Student: The target is a polynucleotide kinase from Triparma, possibly just one domain of it.

Target sequence: MAKKRKKVGKASAAGQNIDGSVSYTFLDIDGVLAPFGGGEPPPRPANEDCSEFFAPFDPDCLNRLAQLVSRTSTTLVLSSSWRASPSAIDAIRERFRDFGSPLAEQTIALTTDLKRHEPRQWEILRWLEANRLVDSCWCALDDEDLIDGAENRQRREVFVNRAVLVQSEVGFNDDNLERALQILNSQHA

Starting minibinder, 63 residues: MDEKKAKKQMRKAVFLLVAADGNEADEEDKKMFKEDFKKHPEVFEAFYKRYPKVMKRLLKLLQ

The predicted pose of the binder on its target:
């Protein structure tokens, strides 16, 4: 009769993380895992249902995301428009399952709120504030400029050391991975 | 608004209105999408040519 130990998660200096998570990474999809230069939709889908609208993930971008998760144990929080559709979320889950560990263990249980049409910075900040995680260990992977697009100086200062600006034509690249690792590791120091 | 952002907004409109069967977009979202598509008719036309049934349904849901 062996009892499984609870997952070891240390509370950040700002408070208790959700379900033993050690850090959070807000994940956009379009322009991040599905870059525009390599992820154009097929010219003419056979049946025109929304499933063919889901751009394929770039294997190198996906592998780098897996390295981020493997090296930091970060929990992904979906901040993409893909969160609006159960079938789009299921497509992400299936692609993560097909990749295997550590992405297969990401259940996409956490998403930012879609109930209001707001800039990406507000969606992320609202999620952080609602969970009391603004000062926790987190970063955001997005092809929108979350720093220069911020409404005011206070919000800019929240994102200046947290946002990883991804070039949408390329997607999540090696420099982005290194920056995300820097952010997540420095918050544990 | 550049063409890449317009494409991202068009995909967001499809996800919110068509893939979610209209359940995730309110009237302010619809107004915003209409304004964005007016600014970039070339993106809308490209998506309509590529996904005619999806975009016809999008138009119906935008009224």
């Amino acid at each position: 009769m062996a009892k499984k130990r609870k997952k070891v998660g240390k509370a950040s200096a700002a408070g208790q993380n959700i379900d033993g998570s050690v850090s959070y990474t807000f994940l956009d999809i379009d322009g991040v895992l599905a870059p525009f230069g390599g992820g154009e939709p097929p010219p003419r889908p056979a049946n025109e249902d929304c499933s063919e609208f889901f751009a394929p993930f770039d294997p190198d971008c996906l592998n780098r995301l897996a390295q981020l998760v493997s090296r930091t144990s970060t929990t992904l929080v979906l901040s993409s428009s893909w969160r609006a559709s159960p079938s789009a979320i299921d497509a992400i889950r299936e692609r993560f399952r097909d990749f295997g560990s550590p992405l297969a263990e990401q259940t996409i249980a956490l998403t930012t709120d879609l109930k209001r049409h707001e800039p990406r910075q507000w969606e992320i900040l609202r999620w952080l504030e609602a969970n009391r995680l603004v000062d926790s260990c987190w970063c955001a992977l997005d092809d929108e400029d979350l720093i220069d697009g911020a409404e005011n100086r206070q919000r800019r200062e929240v994102f200046v050391n947290r946002a990883v600006l991804v070039q949408s034509e390329v997607g999540f690249n090696d420099d982005n991975l290194e920056r995300a690792l820097q952010i997540l590791n420095s918050q544990h120091a | 608004m550049d063409e890449k952002k317009a494409k991202k907004q068009m995909r967001k409109a499809v996800f919110l209105l068509v893939a979610a069967d209209g359940n995730e977009a309110d009237e302010e979202d619809k107004k915003m999408f209409k304004e964005d598509f007016k600014k970039h008719p070339e993106v809308f036309e490209a998506f309509y040519k590529r996904y005619p049934k999806v975009m016809k349904r999008l138009l119906k849901l935008l009224q």

What is the site like?

Tutor: It is mostly loops and helices, with acidic residues such as D30 and D143, aromatics such as F36 and F53, and basic R116. All structures and binding effects here come from computation, not experiment.

Student: Each candidate alters the binder's parent sequence, the best so far. What does L16A do in helix 1?

Tutor: The starting binder has no reliable pose, so L16 has no assignable partners. Predicted binding is reduced. The candidate is not reliably placed either, so contacts cannot say why.

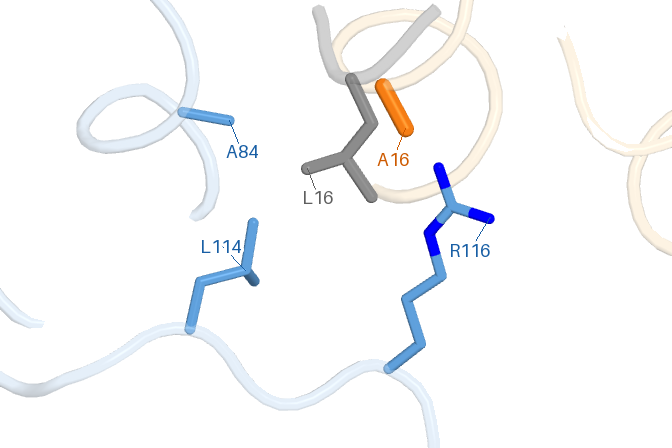
L16A near target A84, L114 and R116, with the old side chain gray, the new one orange and target residues blue. Here and below, any dashes link polar atoms that lie close in one sampled model; the text counts only contacts that most of the models share.

Student: And V14L, in the same helix?

Tutor: The partners of V14 are equally unknown. Predicted affinity is lower, and the placement remains too uncertain to suggest a cause.

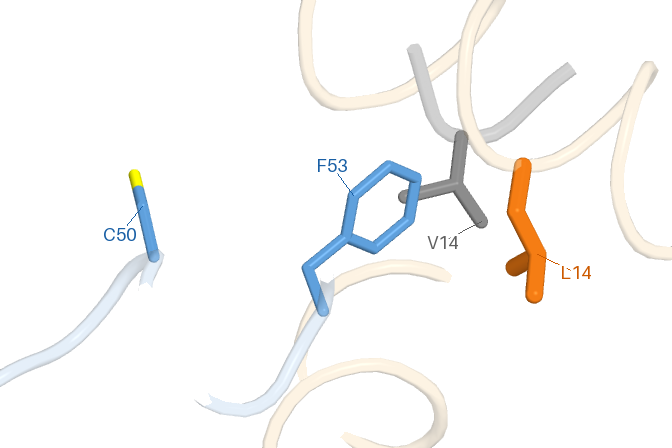
V14L beside target C50 and F53.

Student: What about K8H, also in helix 1?

Tutor: K8 cannot be placed yet. The substitution is expected to reduce affinity. Histidine is shorter and mostly uncharged, but no dependable pose links that to the result.

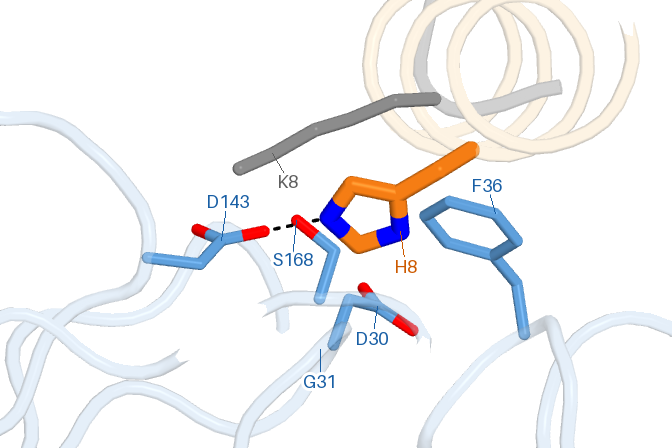
K8H, with the old binder overlaid on the new pose, near target D30, F36 and D143.

Student: Suppose A19L in helix 1 comes with the loop substitutions N23I and Y51F?

Tutor: None of the old residues has established contacts. Predicted binding is improved, and this becomes the parent sequence. A credible pose emerges: L19 rests against target C50 and F53, I23 against A84 and L114, and F51 against E52 and F53. Added hydrophobic surface probably helps seat the binder, though no single substitution can take the credit.

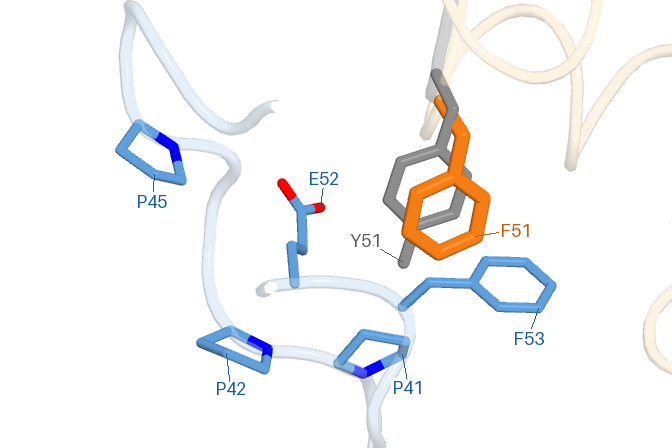
Y51F near target P41, E52 and F53.

Student: How do K8I, F15V and K49V fare together?

Tutor: K8 forms salt bridges with target D28, D142 and D143 and lies against F36, close to the like-charged R120. F15, in helix 1, nestles among target F53, F54, S81 and W82. K49, in helix 3, has no lasting partner. Predicted affinity is much lower, and the pose becomes unreliable. Losing the charge or the large ring could each be responsible.

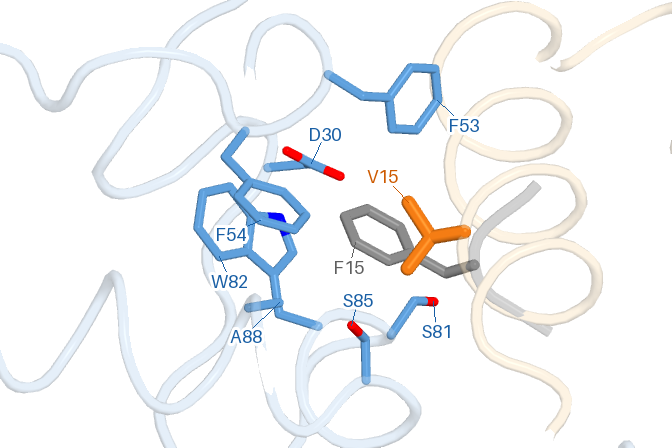
F15V, overlaid on the parent pose, among target F53, F54, S81 and W82.

Student: What of L16I, I23E and F47W?

Tutor: L16 touches target L114, I23 touches A84 and L114, and F47 in helix 3 meets target F53. Predicted binding is reduced, with no trustworthy pose. Glutamate may suit that nonpolar patch poorly, but the other substitutions also reshape hydrophobic contacts.

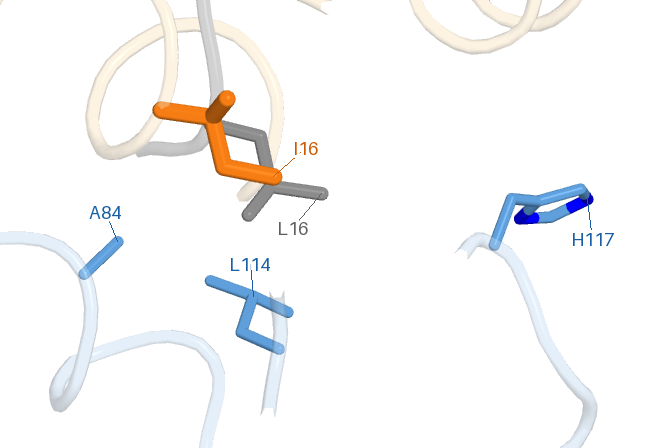
L16I near target A84, L114 and H117.

Student: And V54L alone, in helix 4?

Tutor: V54 only grazes target C50. The substitution is expected to enhance affinity and is carried forward. L54 packs against target F53, presumably because the longer side chain can reach the ring.

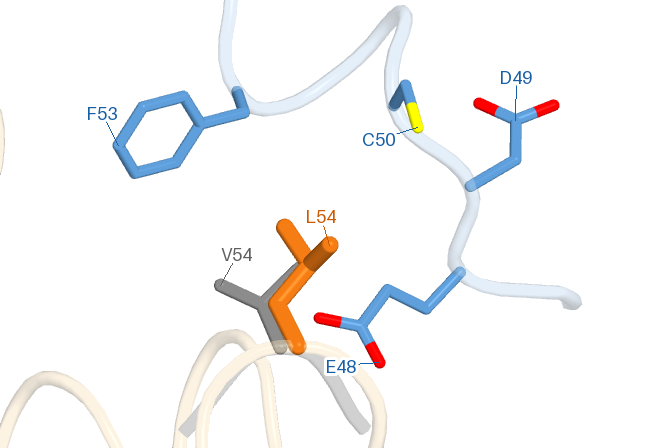
V54L beside target D49, C50 and F53.

Student: What happens with K4N, early in helix 1?

Tutor: K4 leans on target E169 without a salt bridge. Predicted affinity is higher, so N4 joins the parent sequence. It contacts target F36 and hydrogen-bonds to S168 and E169. A short amide seems to fit these polar partners better than a long, flexible lysine.

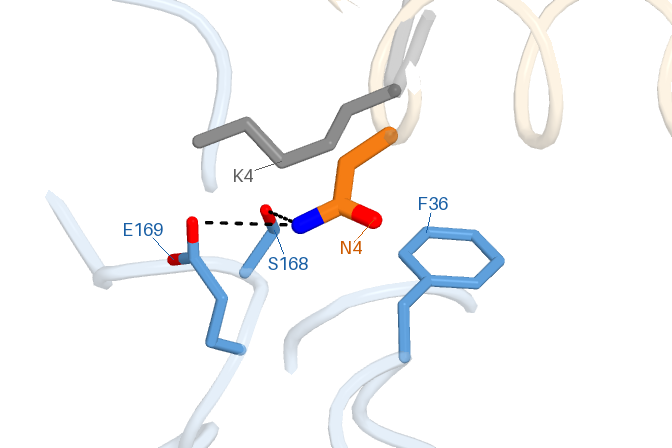
K4N with target F36, S168 and E169.

Student: What does K8E do?

Tutor: K8 still pairs with target D28, D142 and D143, with R120 nearby. Predicted binding is sharply reduced, and the binder loses its defined placement. Glutamate would face a cluster of carboxylates, and that repulsion likely outweighs any attraction to R120.

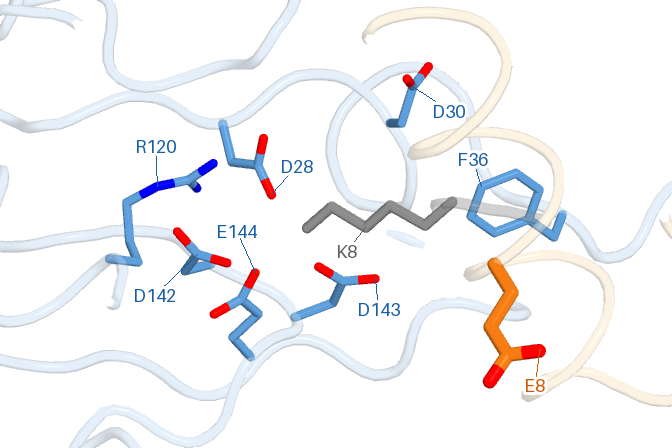
K8E, overlaid on the parent pose, near target D28, R120, D142 and D143.

Student: And D21F, in the loop after helix 1?

Tutor: D21 touches target P86 and makes a backbone-to-backbone hydrogen bond with A84. Predicted affinity is far lower, with no dependable pose. Phenylalanine could make the same backbone bond, so the contacts leave this unexplained. Perhaps the bulky ring disturbs the loop.

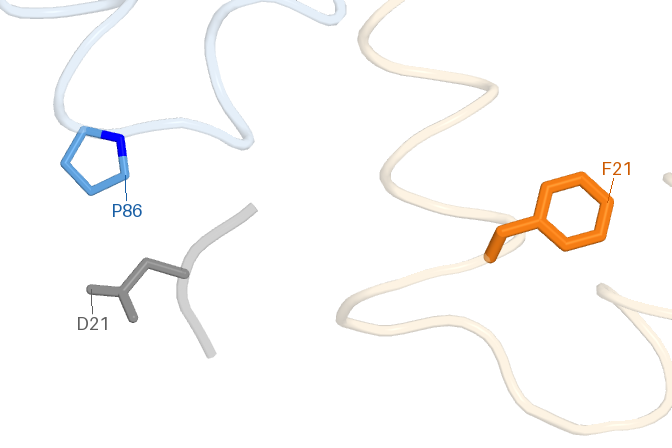
D21F, overlaid on the parent pose, beside target P86.

Student: What about D29S in helix 2?

Tutor: D29 lies against target H117 and hydrogen-bonds to it. Predicted binding is essentially unchanged, and the parent sequence stays. S29 only brushes H117, suggesting that this bond contributes little.

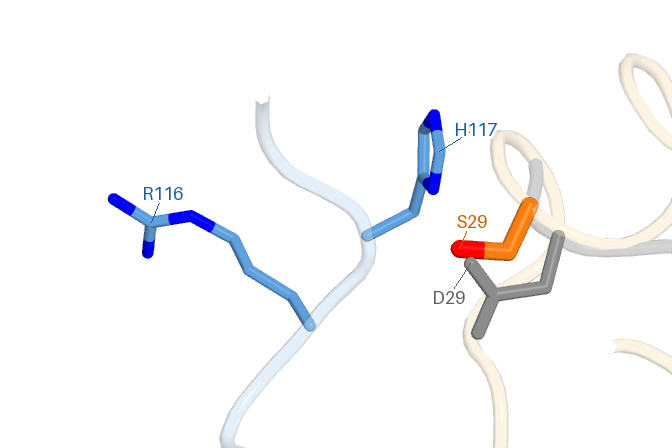
D29S near target R116 and H117.

Student: How about R11F, A20E and K53N?

Tutor: R11, in helix 1, packs against target D30, F36 and F53, with a salt bridge to D30 and a hydrogen bond to the F53 backbone. Loop residue A20 touches target A84, and the binder's K53 in helix 4 skims E48. Together they are expected to reduce affinity greatly.

F11 keeps the packing but neither polar bond. E20 hydrogen-bonds to target S85 and touches P86, while N53 has no steady partner. Other contacts shift, with L16 leaving target L114 and L19 leaving F53. The arginine's lost bonds are a plausible cause, though not isolated here.

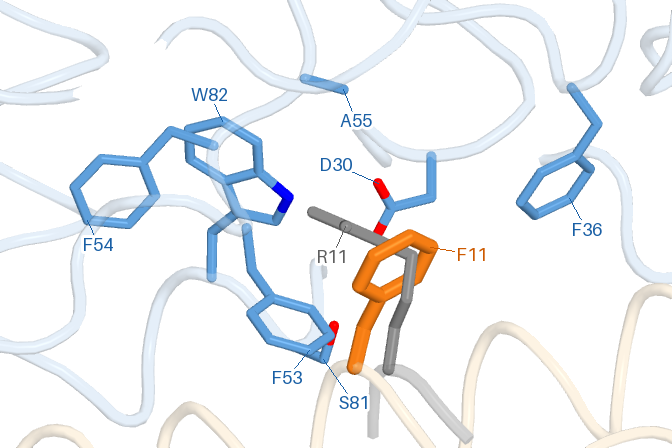
R11F among target D30, F36 and F53.

Student: What follows from K8I, D26S and F47L?

Tutor: K8 holds the target's aspartate cluster, loop residue D26 lightly touches H117, and F47 rests on target F53. Predicted affinity falls steeply, and no reliable pose remains. This fits a need for positive charge at position 8, although the other substitutions may contribute.

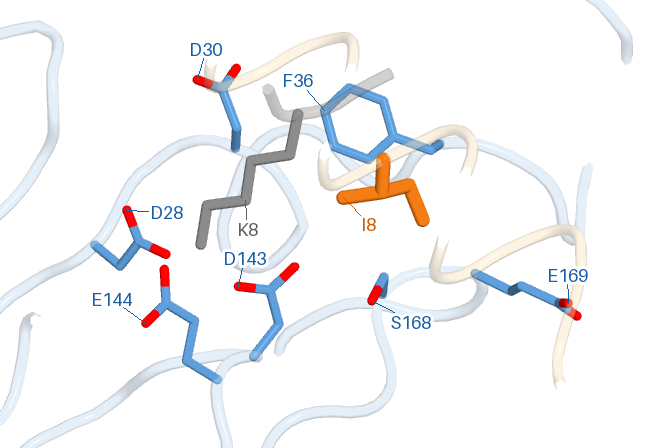
K8I near target D28, D30, F36 and D143.

Student: And N4E, R11F and K49T?

Tutor: N4 bonds to target S168 and E169, R11 bonds to D30 and the F53 backbone, and K49 just reaches R44. Predicted binding is greatly reduced, and placement is uncertain. Removing the arginine while adding a negative charge near target E169 probably suits this acidic surface badly.

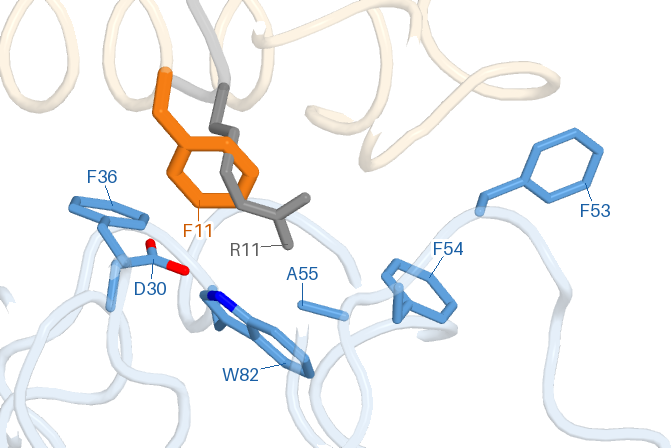
R11F near target D30, F36, F53 and W82.

Student: What about V14I, L17F and E28R?

Tutor: V14 contacts target F53, while L17 in helix 1 and E28 in helix 2 have no consistent partners. Predicted affinity is higher, and all three enter the parent sequence. I14 stays on F53, F17 grazes target R116, and R28 lies against H117.

Elsewhere, binder D26 gains a salt bridge to R116 and binder R50 gains one to E52, while D21 leaves target P86 and F47 leaves F53. The benefit may come from this broader adjustment, and I cannot assign it to one substitution.

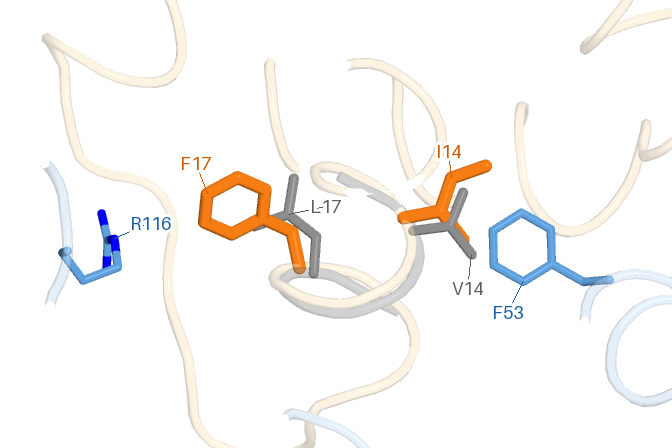
V14I and L17F with target F53 and R116.

Student: How do R11M, D29E and F51M fare?

Tutor: R11 has its bonds to target D30 and the F53 backbone, D29 now forms a salt bridge with R116, and F51 touches target E52 and F53. Predicted binding is much reduced.

M11 still touches D30 and F53, but loses F36 and both polar bonds. E29 keeps the salt bridge and adds contact with H117, while M51 retains only F53. Binder K53 and L54 also lose their hold on target D49. The missing arginine is again a suspect, alongside the missing ring.

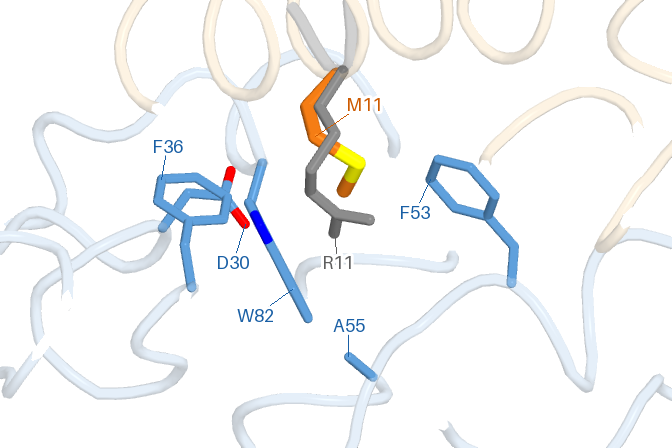
R11M among target D30, F36 and F53.

Student: And R11Y by itself?

Tutor: R11 starts with the same packing and polar bonds. Predicted affinity is far lower. Y11 still packs against target D30, F36 and F53, but the salt bridge and backbone hydrogen bond disappear, as does the bridge from binder R50 to target E52. With this position isolated, the inference is firmer: bulk does not replace arginine's charge and hydrogen bonding, consistent with the phenylalanine and methionine candidates.

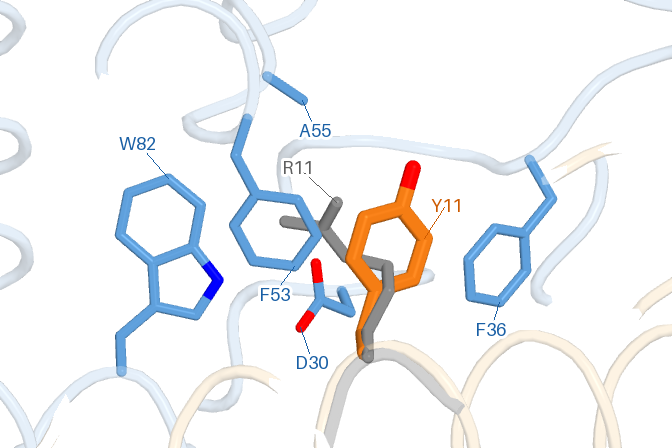
R11Y among target D30, F36 and F53.

Student: Which design is best overall?

Tutor: The one carrying K4N, V14I, L17F, A19L, N23I, E28R, Y51F and V54L. Its predicted binding is greatly improved over the start, and its modelled interface is confident.

Final sequence: MDENKAKKQMRKAIFLFVLADGIEADERDKKMFKEDFKKHPEVFEAFYKRFPKLMKRLLKLLQ

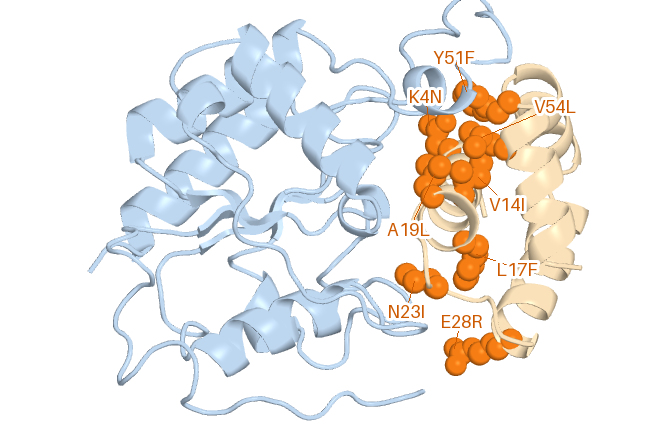
The final complex, with the target pale blue, the binder pale orange and side chains that differ from the start as orange spheres.

Student: So what does this target want from a binder?

Tutor: The predictions favor lysine at binder position 8, facing target D28, D142 and D143, and arginine at 11, bonding to D30 and the F53 backbone. Position 4 suits a small amide that reaches target S168 and E169.

They also favor hydrophobic side chains around target F53, from binder I14, F15, L19, F51 and L54, with L16 and I23 on target L114. Among these, only the gain from L54 is isolated. Binder D26 and D29 pair with target R116, and R50 with E52, though position 29 tolerates serine in an earlier parent sequence.

The predictions argue against removing or reversing the charge at 8, trading the arginine at 11 for an uncharged side chain, and placing a bulky ring at 21. Shrinking F15 or making position 4 or 23 acidic also looks unfavorable, although that evidence comes only from combined substitutions.